# Side-chain swaps in a nanobody designed against a Larkinella LytTR-type domain

The target was an HTH LytTR-type domain-containing protein from Larkinella, or possibly one domain of it: MESTLVTHLSGWGNYTRIHYADGKEKVVCRTLKRALAKTPFSHFIRIHRKTAVNPFFVARIRWPANAQAGSARCIIKGSASPGGQSLTVSRRRIALVRRQFDQYHHVADGHS

The binder was a nanobody (VHH) with this starting sequence: QVQLVESGGGLVQAGGSLRLACIASGRISSNNPMAWFRQAPGKEREFVAAILWGGSVTYYGESVKGRFTISRDNAKNTVYLQMNRLKPEDTAVYFCAARGLRYLSSTGTEIIAFWGQGTQVTVSS

Computed backbone of the complex, before any changes:
Amino acid sequence: MESTLVTHLSGWGNYTRIHYADGKEKVVCRTLKRALAKTPFSHFIRIHRKTAVNPFFVARIRWPANAQAGSARCIIKGSASPGGQSLTVSRRRIALVRRQFDQYHHVADGHS
Amino acid sequence: QVQLVESGGGLVQAGGSLRLACIASGRISSNNPMAWFRQAPGKEREFVAAILWGGSVTYYGESVKGRFTISRDNAKNTVYLQMNRLKPEDTAVYFCAARGLRYLSSTGTEIIAFWGQGTQVTVSS
């Protein structure tokens, strides 16, 4: 059994679906807010009312081209999704999500 | 360019301890997440531990929780994995990984992973 690689959480009322990198899922009787309040998920980033992501698995974020596009796309990559999985970043959370990843330092550029 | 070099692997008897180190060179900082993965022969790569947010957040694979400790010396750009109470099942090549921004533009942000070459850990019974 894949032991612990959780890519994201999705919320459904009093339930949270835990999504694993191998594509397996587990449901717990706990709101998304409560799941995020403690380990092992307290470092996940809430990107939508019903979605939080493990920042370690985020491969790319696509920002909206203009104000009417409205939302951003968060691409996560686990072993079960070879091309990645696209999740919606709600409009009101775009600025917070951007600040979270702007804190990463740039590593070697790809210009050479 | 970022390079990750692992060290500290070797042969140890069951119940013993090892400390792995991963030294990062190039442009990487305490804000970049770092992690350990392992791969046993014939098996898929398995997550072991991660350290985020300059060391304030750690998490562990279920099979190693309570036995392994990840830590970071930001001054040396080095991440450690202290492995205690080792079992034969812990035998694997251990890889260090780091994630960072490749580029940031008005329309997109790409986050990539860098991997070390790995260090062998063998736990004999």

The site spanned the target's N-terminal residues, the loop around His43, the stretch from Asn54 to Ala65, and the helix end and tail from Gln100 to His111. Within it, target Pro55 to Phe57 formed a short helix and Ala59 to Arg62 a strand. Residues are numbered sequentially along each chain, rather than by an antibody scheme.

All structures and outcomes here came from a model's predictions, and none was measured in an experiment. Each round made one swap in the parent sequence, meaning the best design up to that point, and was judged against it. The model could not place the starting nanobody on the target with confidence.

## The CDR3 loop

Round 1 tested p.Leu101Trp in CDR3, which made the nanobody less likely to bind, by the model. A branched aliphatic side chain gave way to a much larger indole ring. Neither version had a reliable position on the target, so no contact could explain the decline, and Leu101 stayed.

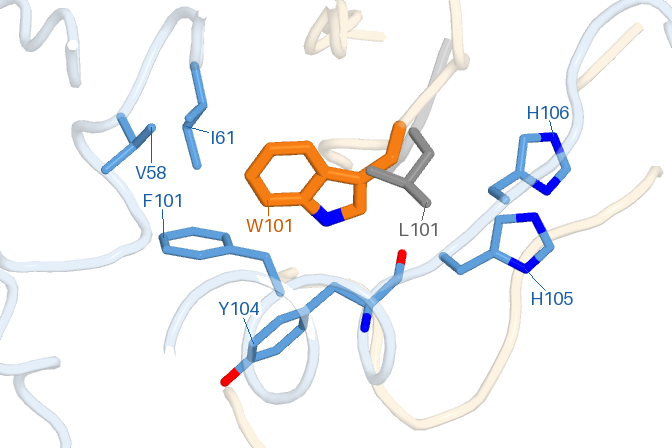
The binder swap p.Leu101Trp, with the old side chain in gray, the new one in orange and target residues, including Phe101, Tyr104 and His106, in blue. In every panel, a dashed line is a polar contact in that particular model; the text counts only contacts that most of the models share.

In round 2, p.Arg99Tyr left the predicted likelihood of binding about the same. The swap exchanged a positive charge near the start of CDR3 for a neutral aromatic ring. The complex was uncertain before and after, and the parent sequence kept its arginine.

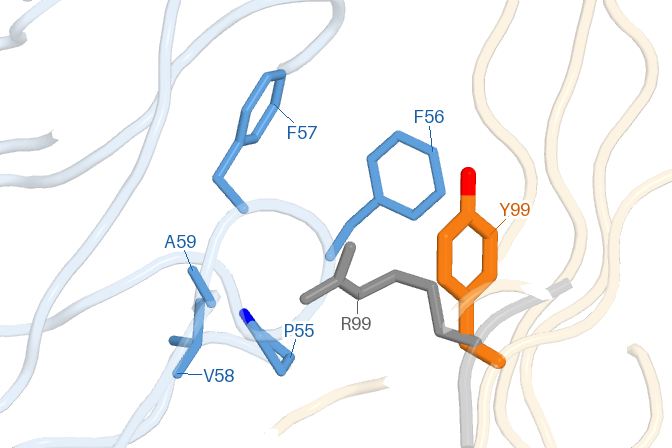
The binder swap p.Arg99Tyr beside target residues Pro55 to Ala59.

Round 3 introduced p.Ile112Pro toward the other end of CDR3, and the model judged binding less likely. Proline restricts the backbone and removes an amide hydrogen, either of which can disturb a loop. Without a dependable structure for either design, the cause remained unknown. The swap was dropped.

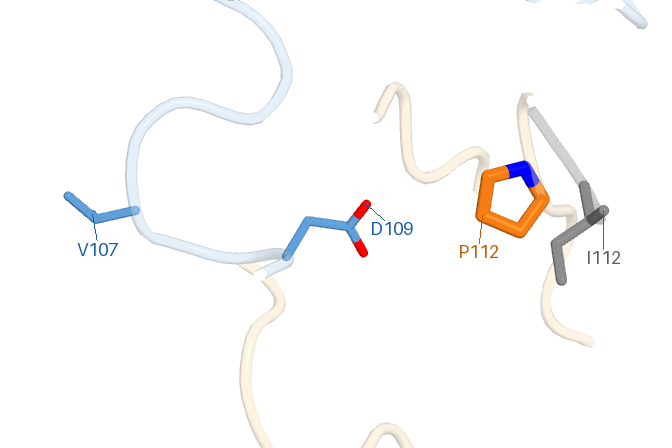
The binder swap p.Ile112Pro with target Val107 and Asp109.

With p.Thr107Leu in round 4, the nanobody was less likely to bind, according to the model. A small hydroxyl-bearing residue in CDR3 became larger and purely hydrophobic. The binder still found no settled placement, leaving no contacts to interpret, and Thr107 was retained.

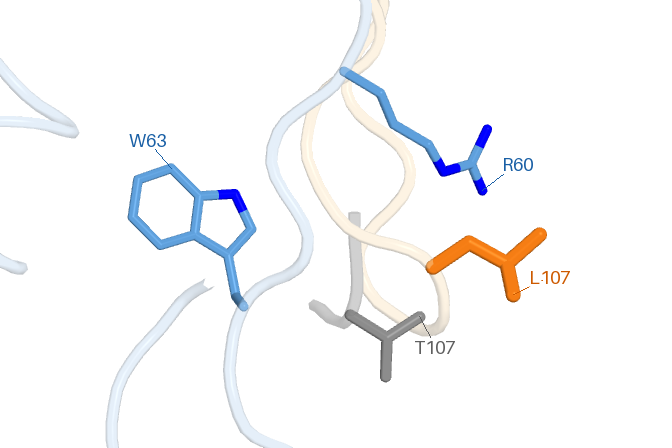
The binder swap p.Thr107Leu with target Arg60 and Trp63.

Round 5 tested p.Gly108Asp, and the design became far more likely to bind, by the model. With glycine at this CDR3 position the complex had been unresolved. With aspartate it took on a defined arrangement, in which binder Asp108 formed a salt bridge with Arg60 on the target's strand. The charge pair plausibly anchored the loop against that strand, and replacing a flexible glycine may also have narrowed the loop's range of shapes. This design became the parent sequence.

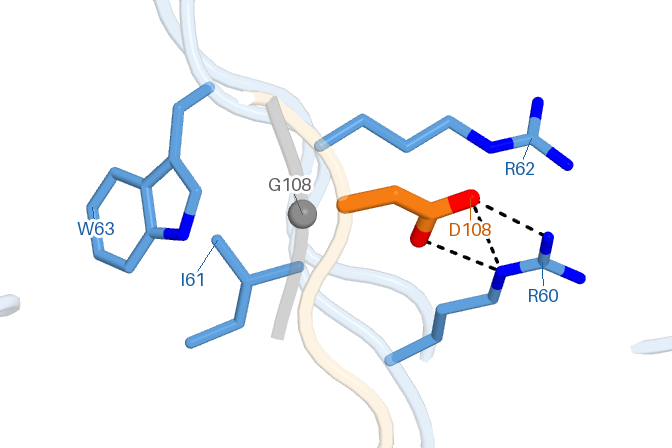
The binder swap p.Gly108Asp beside target Arg60, Ile61, Arg62 and Trp63.

## The target's strand and C-terminal region

In round 6, p.Ile111Tyr lowered the modelled likelihood of binding. Binder Ile111, in CDR3, had made a main-chain hydrogen bond with target Ala59 and rested against Ala59, Arg60 and Tyr104. Tyrosine kept the bond and reached target Val58, Ile61 and Phe101 as well, but gave up Tyr104. Elsewhere, binder Asn31 lost target Gln103, and binder Leu101 lost target Phe101. The larger ring seemed to make room for itself at its neighbours' expense, and it was not kept.

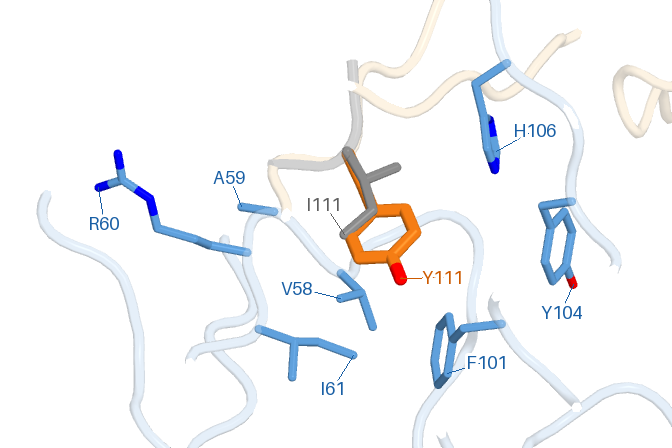
The binder swap p.Ile111Tyr among target Val58 to Ile61, Phe101 and Tyr104.

Round 7 brought p.Leu104Asn, after which the nanobody was about as likely to bind as its parent, by the model. This CDR3 leucine had only grazed target Arg60, and asparagine made no persistent contact. Binder Phe37 gained packing with target Phe56, while binder Arg27 lost a backbone hydrogen bond to target His105 and binder Leu101 lost target Phe101. The leucine at binder position 104 appeared to contribute little, and the parent sequence was unchanged.

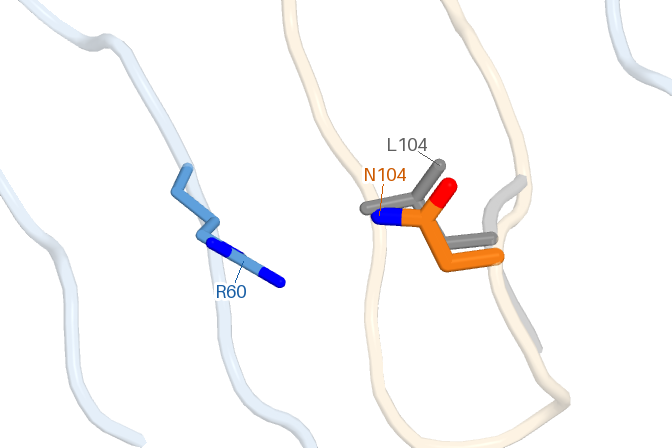
The binder swap p.Leu104Asn with target Arg60.

The swap in round 8 was p.Leu101Phe, which the model rated less likely to bind. Binder Leu101 had nestled against target Phe101, Tyr104 and His106, with its main chain hydrogen-bonded to those of target His105 and Val107. Phenylalanine had the same packing partners and kept the bond to Val107, but lost the one to His105. A rigid ring may have been too bulky to let the backbones pair as closely. That reading also fitted tryptophan in round 1, although that round offered no reliable structure. Leucine stayed.

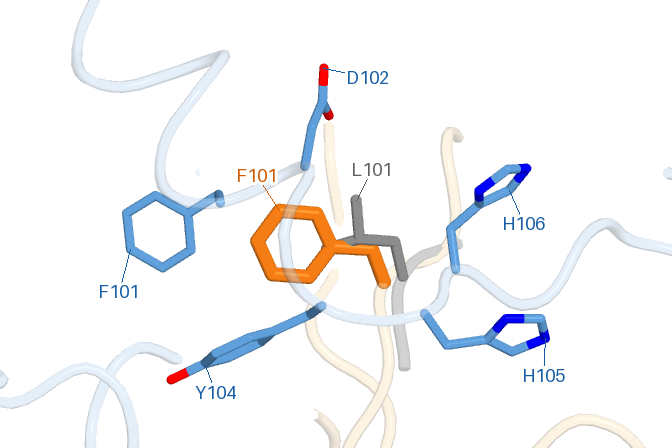
The binder swap p.Leu101Phe among target Phe101, Tyr104, His105 and His106.

Round 9 tried p.Leu101Glu at the same position, and binding was predicted to be less likely. Glutamate preserved the main-chain bonds to target His105 and Val107 and still lay against Phe101 and Tyr104. However, it no longer packed with target His106, and it brought a negative charge close to target Asp102. Binder Phe47 and Ala50 lost target Phe56 as binder Phe37 gained it, and the bond from binder Arg27 to target His105 disappeared. Repulsion, together with the cost of putting a carboxylate among aromatic rings, offered a likely explanation. The swap was discarded.

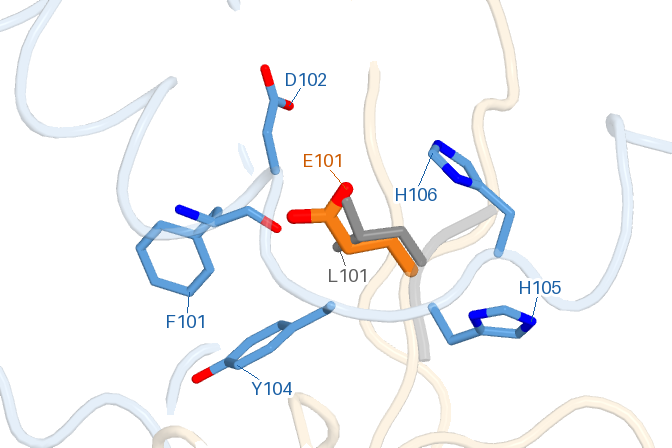
The binder swap p.Leu101Glu with target Phe101, Asp102, Tyr104 and His106.

In round 10, p.Asp108Tyr gave a design less likely to bind, by the model. The salt bridge to target Arg60 was replaced by a hydrogen bond to that residue and packing against Arg60 and Arg62. New contacts joined binder Val2 to target Val107, binder Asn31 to the backbone of target Gln103, and binder Trp53 to target Tyr104, while binder Arg27 lost its bond to target His105. The additions did not compensate, which suggested that a complementary charge mattered more here than extra surface. Asp108 was retained.

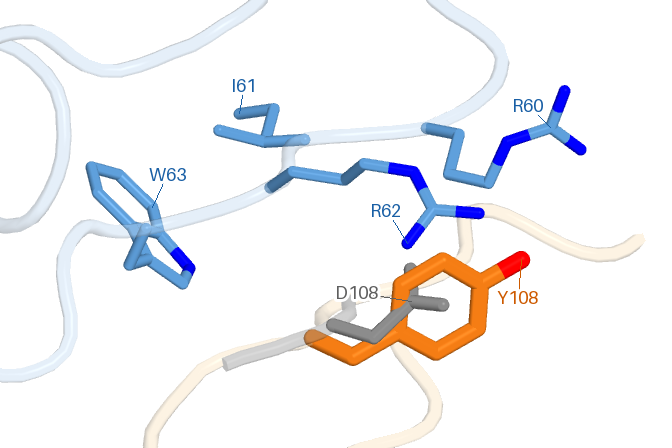
The binder swap p.Asp108Tyr beside target residues Arg60 to Trp63.

Round 11 tested p.Ile111Pro, and the model found the nanobody far less likely to bind. Isoleucine had paired its backbone with target Ala59 and packed against the strand and Tyr104, whereas the proline variant could not be placed with confidence at all. Proline cannot donate a backbone hydrogen bond and fits poorly in a paired strand, so it probably broke the alignment of CDR3 with the target. The parent sequence kept Ile111.

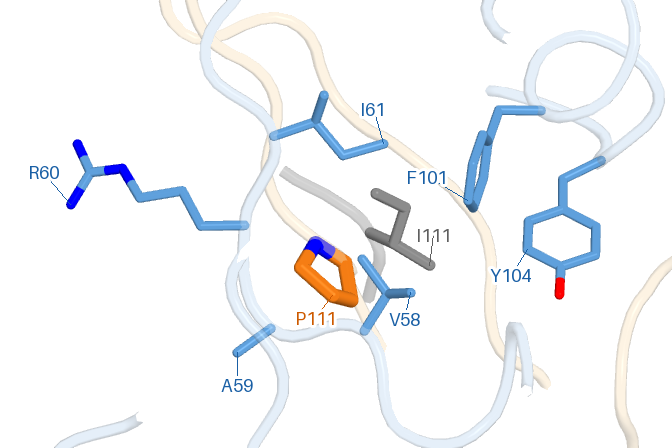
The binder swap p.Ile111Pro with target Val58 to Ile61, Phe101 and Tyr104.

## The surface around target His43 and Phe56

Round 12 moved to CDR2 with p.Trp53Gly, which made no appreciable difference to the predicted likelihood of binding. Binder Trp53 had leaned on target His43 and Gln100, and glycine had no lasting contact. Target Phe56 exchanged binder Phe47 for binder Phe37 as a partner, and binder Thr107 lost target Ala65. That a whole indole could be removed suggested that its contacts were peripheral, or that small rearrangements made up for them. The swap was not carried forward.

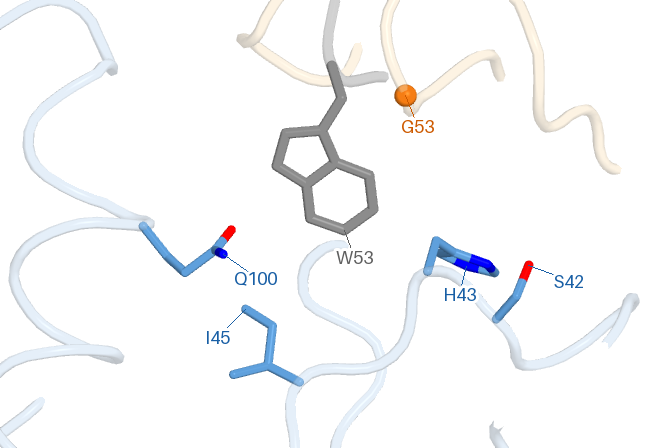
The binder swap p.Trp53Gly with target Ser42, His43, Ile45 and Gln100.

In round 13, p.Ala113Phe made the nanobody far more likely to bind, by the model. Alanine near the end of CDR3 had made no consistent contact, while phenylalanine reached target Met1 and Phe56. Further packing appeared between binder Phe47 and target Glu2, binder Leu52 and target Phe56, and binder Tyr59 and target Leu5. An aromatic ring is a good partner for both methionine and phenylalanine. It probably filled an empty space, helping to enclose target Phe56 and settle the target's N-terminus against the binder. The new parent sequence carried both Asp108 and Phe113.

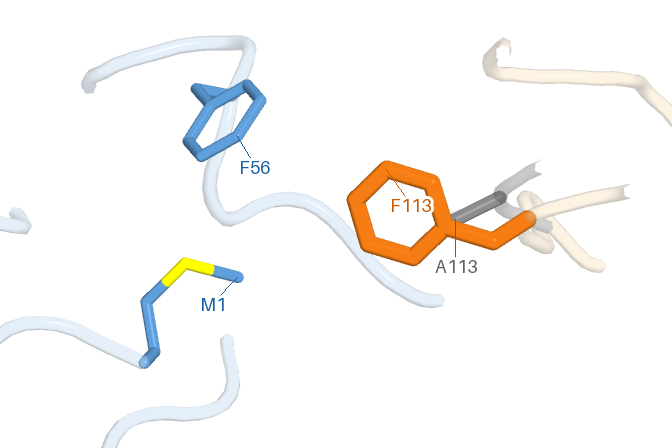
The binder swap p.Ala113Phe with target Met1 and Phe56.

Round 14 applied p.Tyr59Ala in CDR2, and the computed likelihood of binding fell. Binder Tyr59 had packed against target Leu5 and Phe56 and hydrogen-bonded to His43 and Asn54, whereas alanine merely brushed Leu5. Binder Ala35 gained target Phe56, but binder Phe47 and Glu62 lost their respective packing and backbone bond with target Glu2, and binder Trp53 lost target Gln100. A methyl group could apparently replace neither the ring nor the hydroxyl on this partly polar surface. Tyrosine stayed.

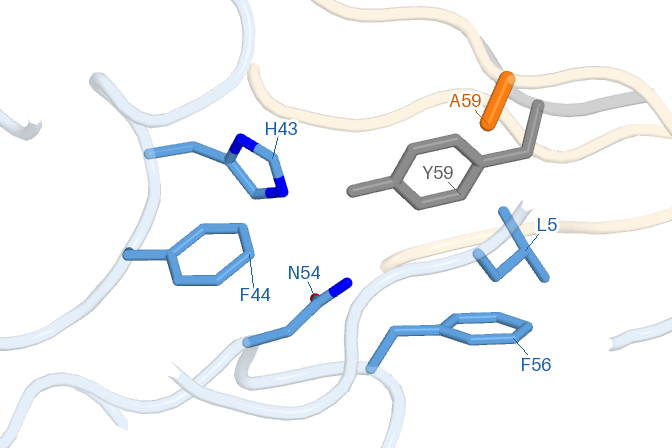
The binder swap p.Tyr59Ala among target Leu5, His43, Asn54 and Phe56.

After p.Val57Ser in round 15, the design was less likely to bind in the model's estimate. This CDR2 valine had sat against target His43, which the smaller, polar serine scarcely reached. Nearby binder Tyr59 lost its hydrogen bonds to target His43 and Asn54, and binder Trp53 lost target Gln100, although binder Ala35 gained target Phe56. Valine may therefore have helped to hold the histidine and tyrosine in a geometry suited to hydrogen bonding. The swap was set aside.

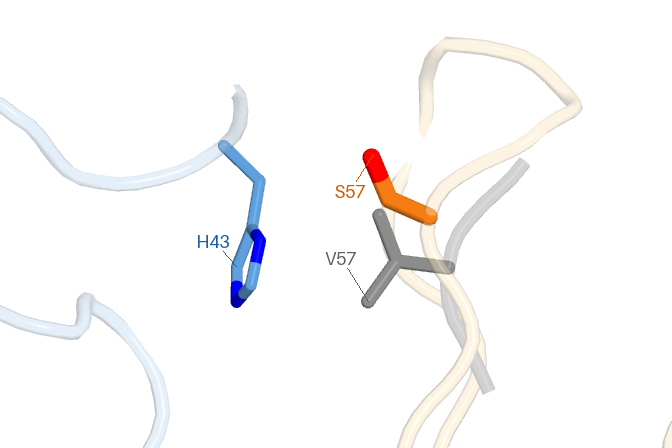
The binder swap p.Val57Ser with target His43.

## The two flanks of CDR3

Round 16 tested p.Ile111Leu, which left the nanobody far less likely to bind, by the model. In this parent, binder Ile111 touched target Val58, Ala59, Arg60, Ile61 and Tyr104. Leucine kept the main-chain bond to target Ala59, but lost Arg60 and Ile61 while picking up Phe101. Binder Asn32 also lost target Tyr104, and binder Trp53 lost target Pro55 and Gln100.

The two side chains differ only in where they branch. Isoleucine branches next to the backbone and favors extended strands, so its shape probably mattered as well as its hydrophobicity. This agreed with the tyrosine and proline results, and Ile111 was retained.

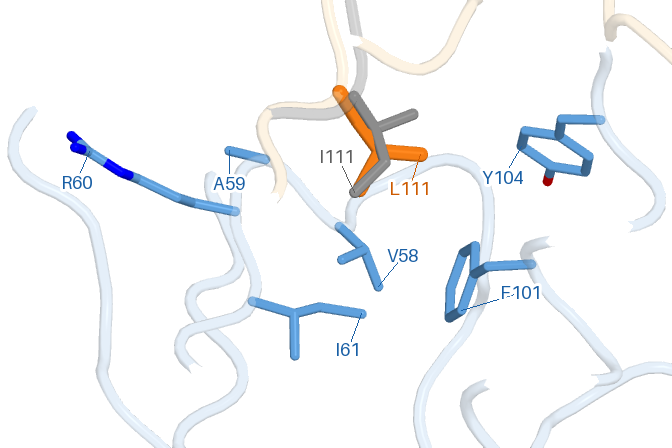
The binder swap p.Ile111Leu among target Val58 to Ile61, Phe101 and Tyr104.

In round 17, p.Gly100Thr left the design roughly as likely to bind as before, according to the model. Glycine had only skimmed target His105 and Val107, while threonine packed against Val107. At the same time, binder Ile112 lost that valine, binder Phe114 lost target His105, and binder Arg99 lost its hydrogen bond to the backbone of target Phe56. The gain and the losses seemed to cancel, and the parent sequence kept glycine.

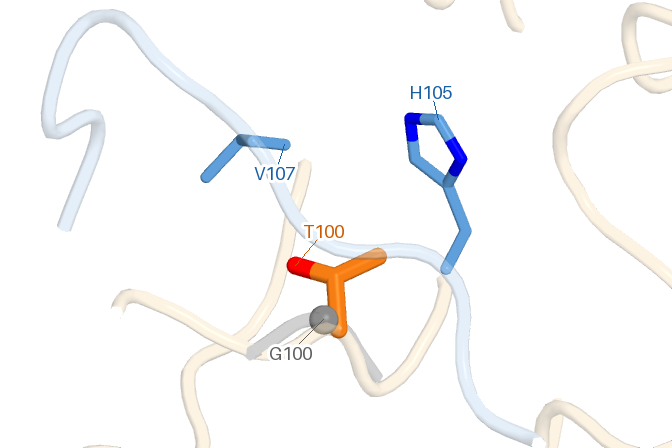
The binder swap p.Gly100Thr with target His105 and Val107.

## The CDR2 face

Round 18 introduced p.Ala50His, and the model predicted that binding was less likely. Both residues touched target Phe56, but with histidine present, binder Leu52 shifted from that ring to target His43. Binder Trp53 lost target Pro55 and binder Asn31 lost its packing with target Gln103, while binder Arg99 gained a hydrogen bond to the backbone of target Pro55. The larger, more polar imidazole may have crowded the space around target Phe56. Ala50 stayed.

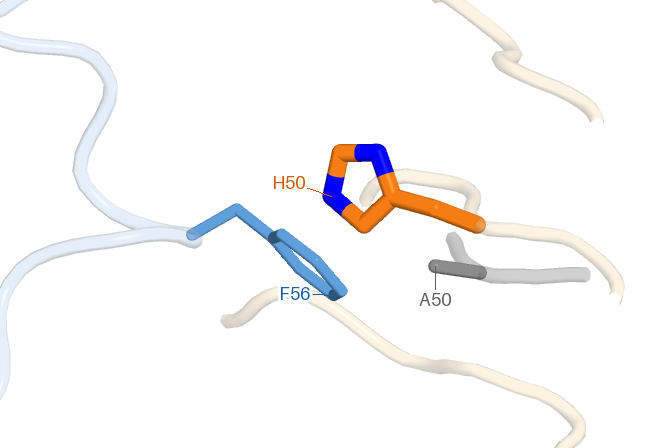
The binder swap p.Ala50His with target Phe56.

With p.Tyr59Arg in round 19, the nanobody was far less likely to bind, by the model. Arginine kept a hydrogen bond to target His43, but lost tyrosine's bond to Asn54 and its packing with Leu5 and Phe56. It instead lay against target Pro40 and bonded to that residue's backbone. Binder Ala35 gained target Phe56 and binder Leu52 gained target His43, while binder Trp53 lost target Pro55. As with alanine, losing the ring probably hurt, and a charge beside a hydrophobic patch may have added to the cost. The swap was not kept.

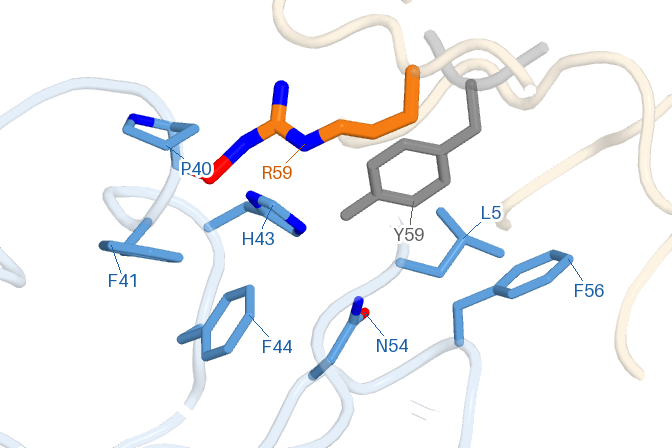
The binder swap p.Tyr59Arg among target Leu5, Pro40, His43, Asn54 and Phe56.

## The whole interface

The best design was the one from round 13, which combined p.Gly108Asp with p.Ala113Phe. By the model, it was far more likely to bind than the starting nanobody, and its interface was predicted with confidence.

Its sequence was: QVQLVESGGGLVQAGGSLRLACIASGRISSNNPMAWFRQAPGKEREFVAAILWGGSVTYYGESVKGRFTISRDNAKNTVYLQMNRLKPEDTAVYFCAARGLRYLSSTDTEIIFFWGQGTQVTVSS

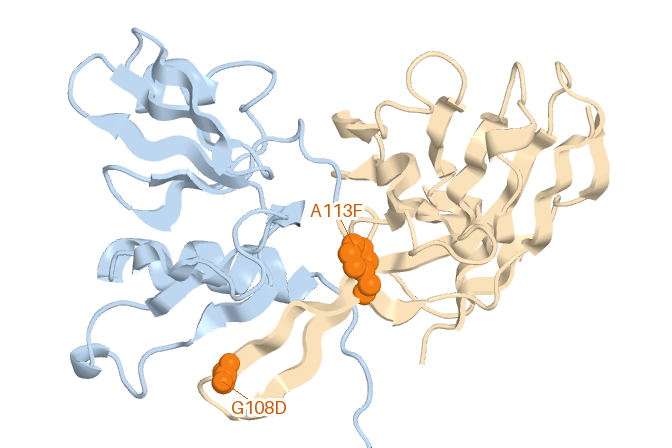
The whole final complex, with the target in pale blue, the binder in pale orange and the side chains changed by p.Gly108Asp and p.Ala113Phe as orange spheres.

The predictions favored a CDR3 that paired its backbone with the target's strand and the residue just beyond it. Binder Thr107, Thr109 and Ile111 bonded to target Trp63, Ile61 and Ala59, respectively. Along this stretch, the model preferred a negative charge at binder position 108, opposite target Arg60, and isoleucine at 111. At binder position 101 it preferred leucine, which fitted among target Phe101, Tyr104 and His106 while its backbone paired with the target's tail.

The predictions also favored a hydrophobic enclosure for target Phe56, formed by binder Pro33, Phe47, Ala50, Leu52, Tyr59 and Phe113. The preferred binder residues in and around it were an aromatic ring at 113, a small side chain at 50, tyrosine at 59 for both packing and hydrogen bonding, and valine at 57 against target His43.

The model disfavored aromatic or acidic residues at binder position 101, loss of the charge at 108, histidine at 50, serine at 57, and alanine or arginine at 59. It disfavored every replacement tried at 111, even leucine. Leucine at 107 and proline at 112 also fared worse, though they were tested only before the complex was well defined. Binder positions 53, 100 and 104 each tolerated the one swap tried, with no predicted benefit. So did position 99, but only in the unresolved starting design, so that result said little about Arg99's bonds to the target backbone in the final complex.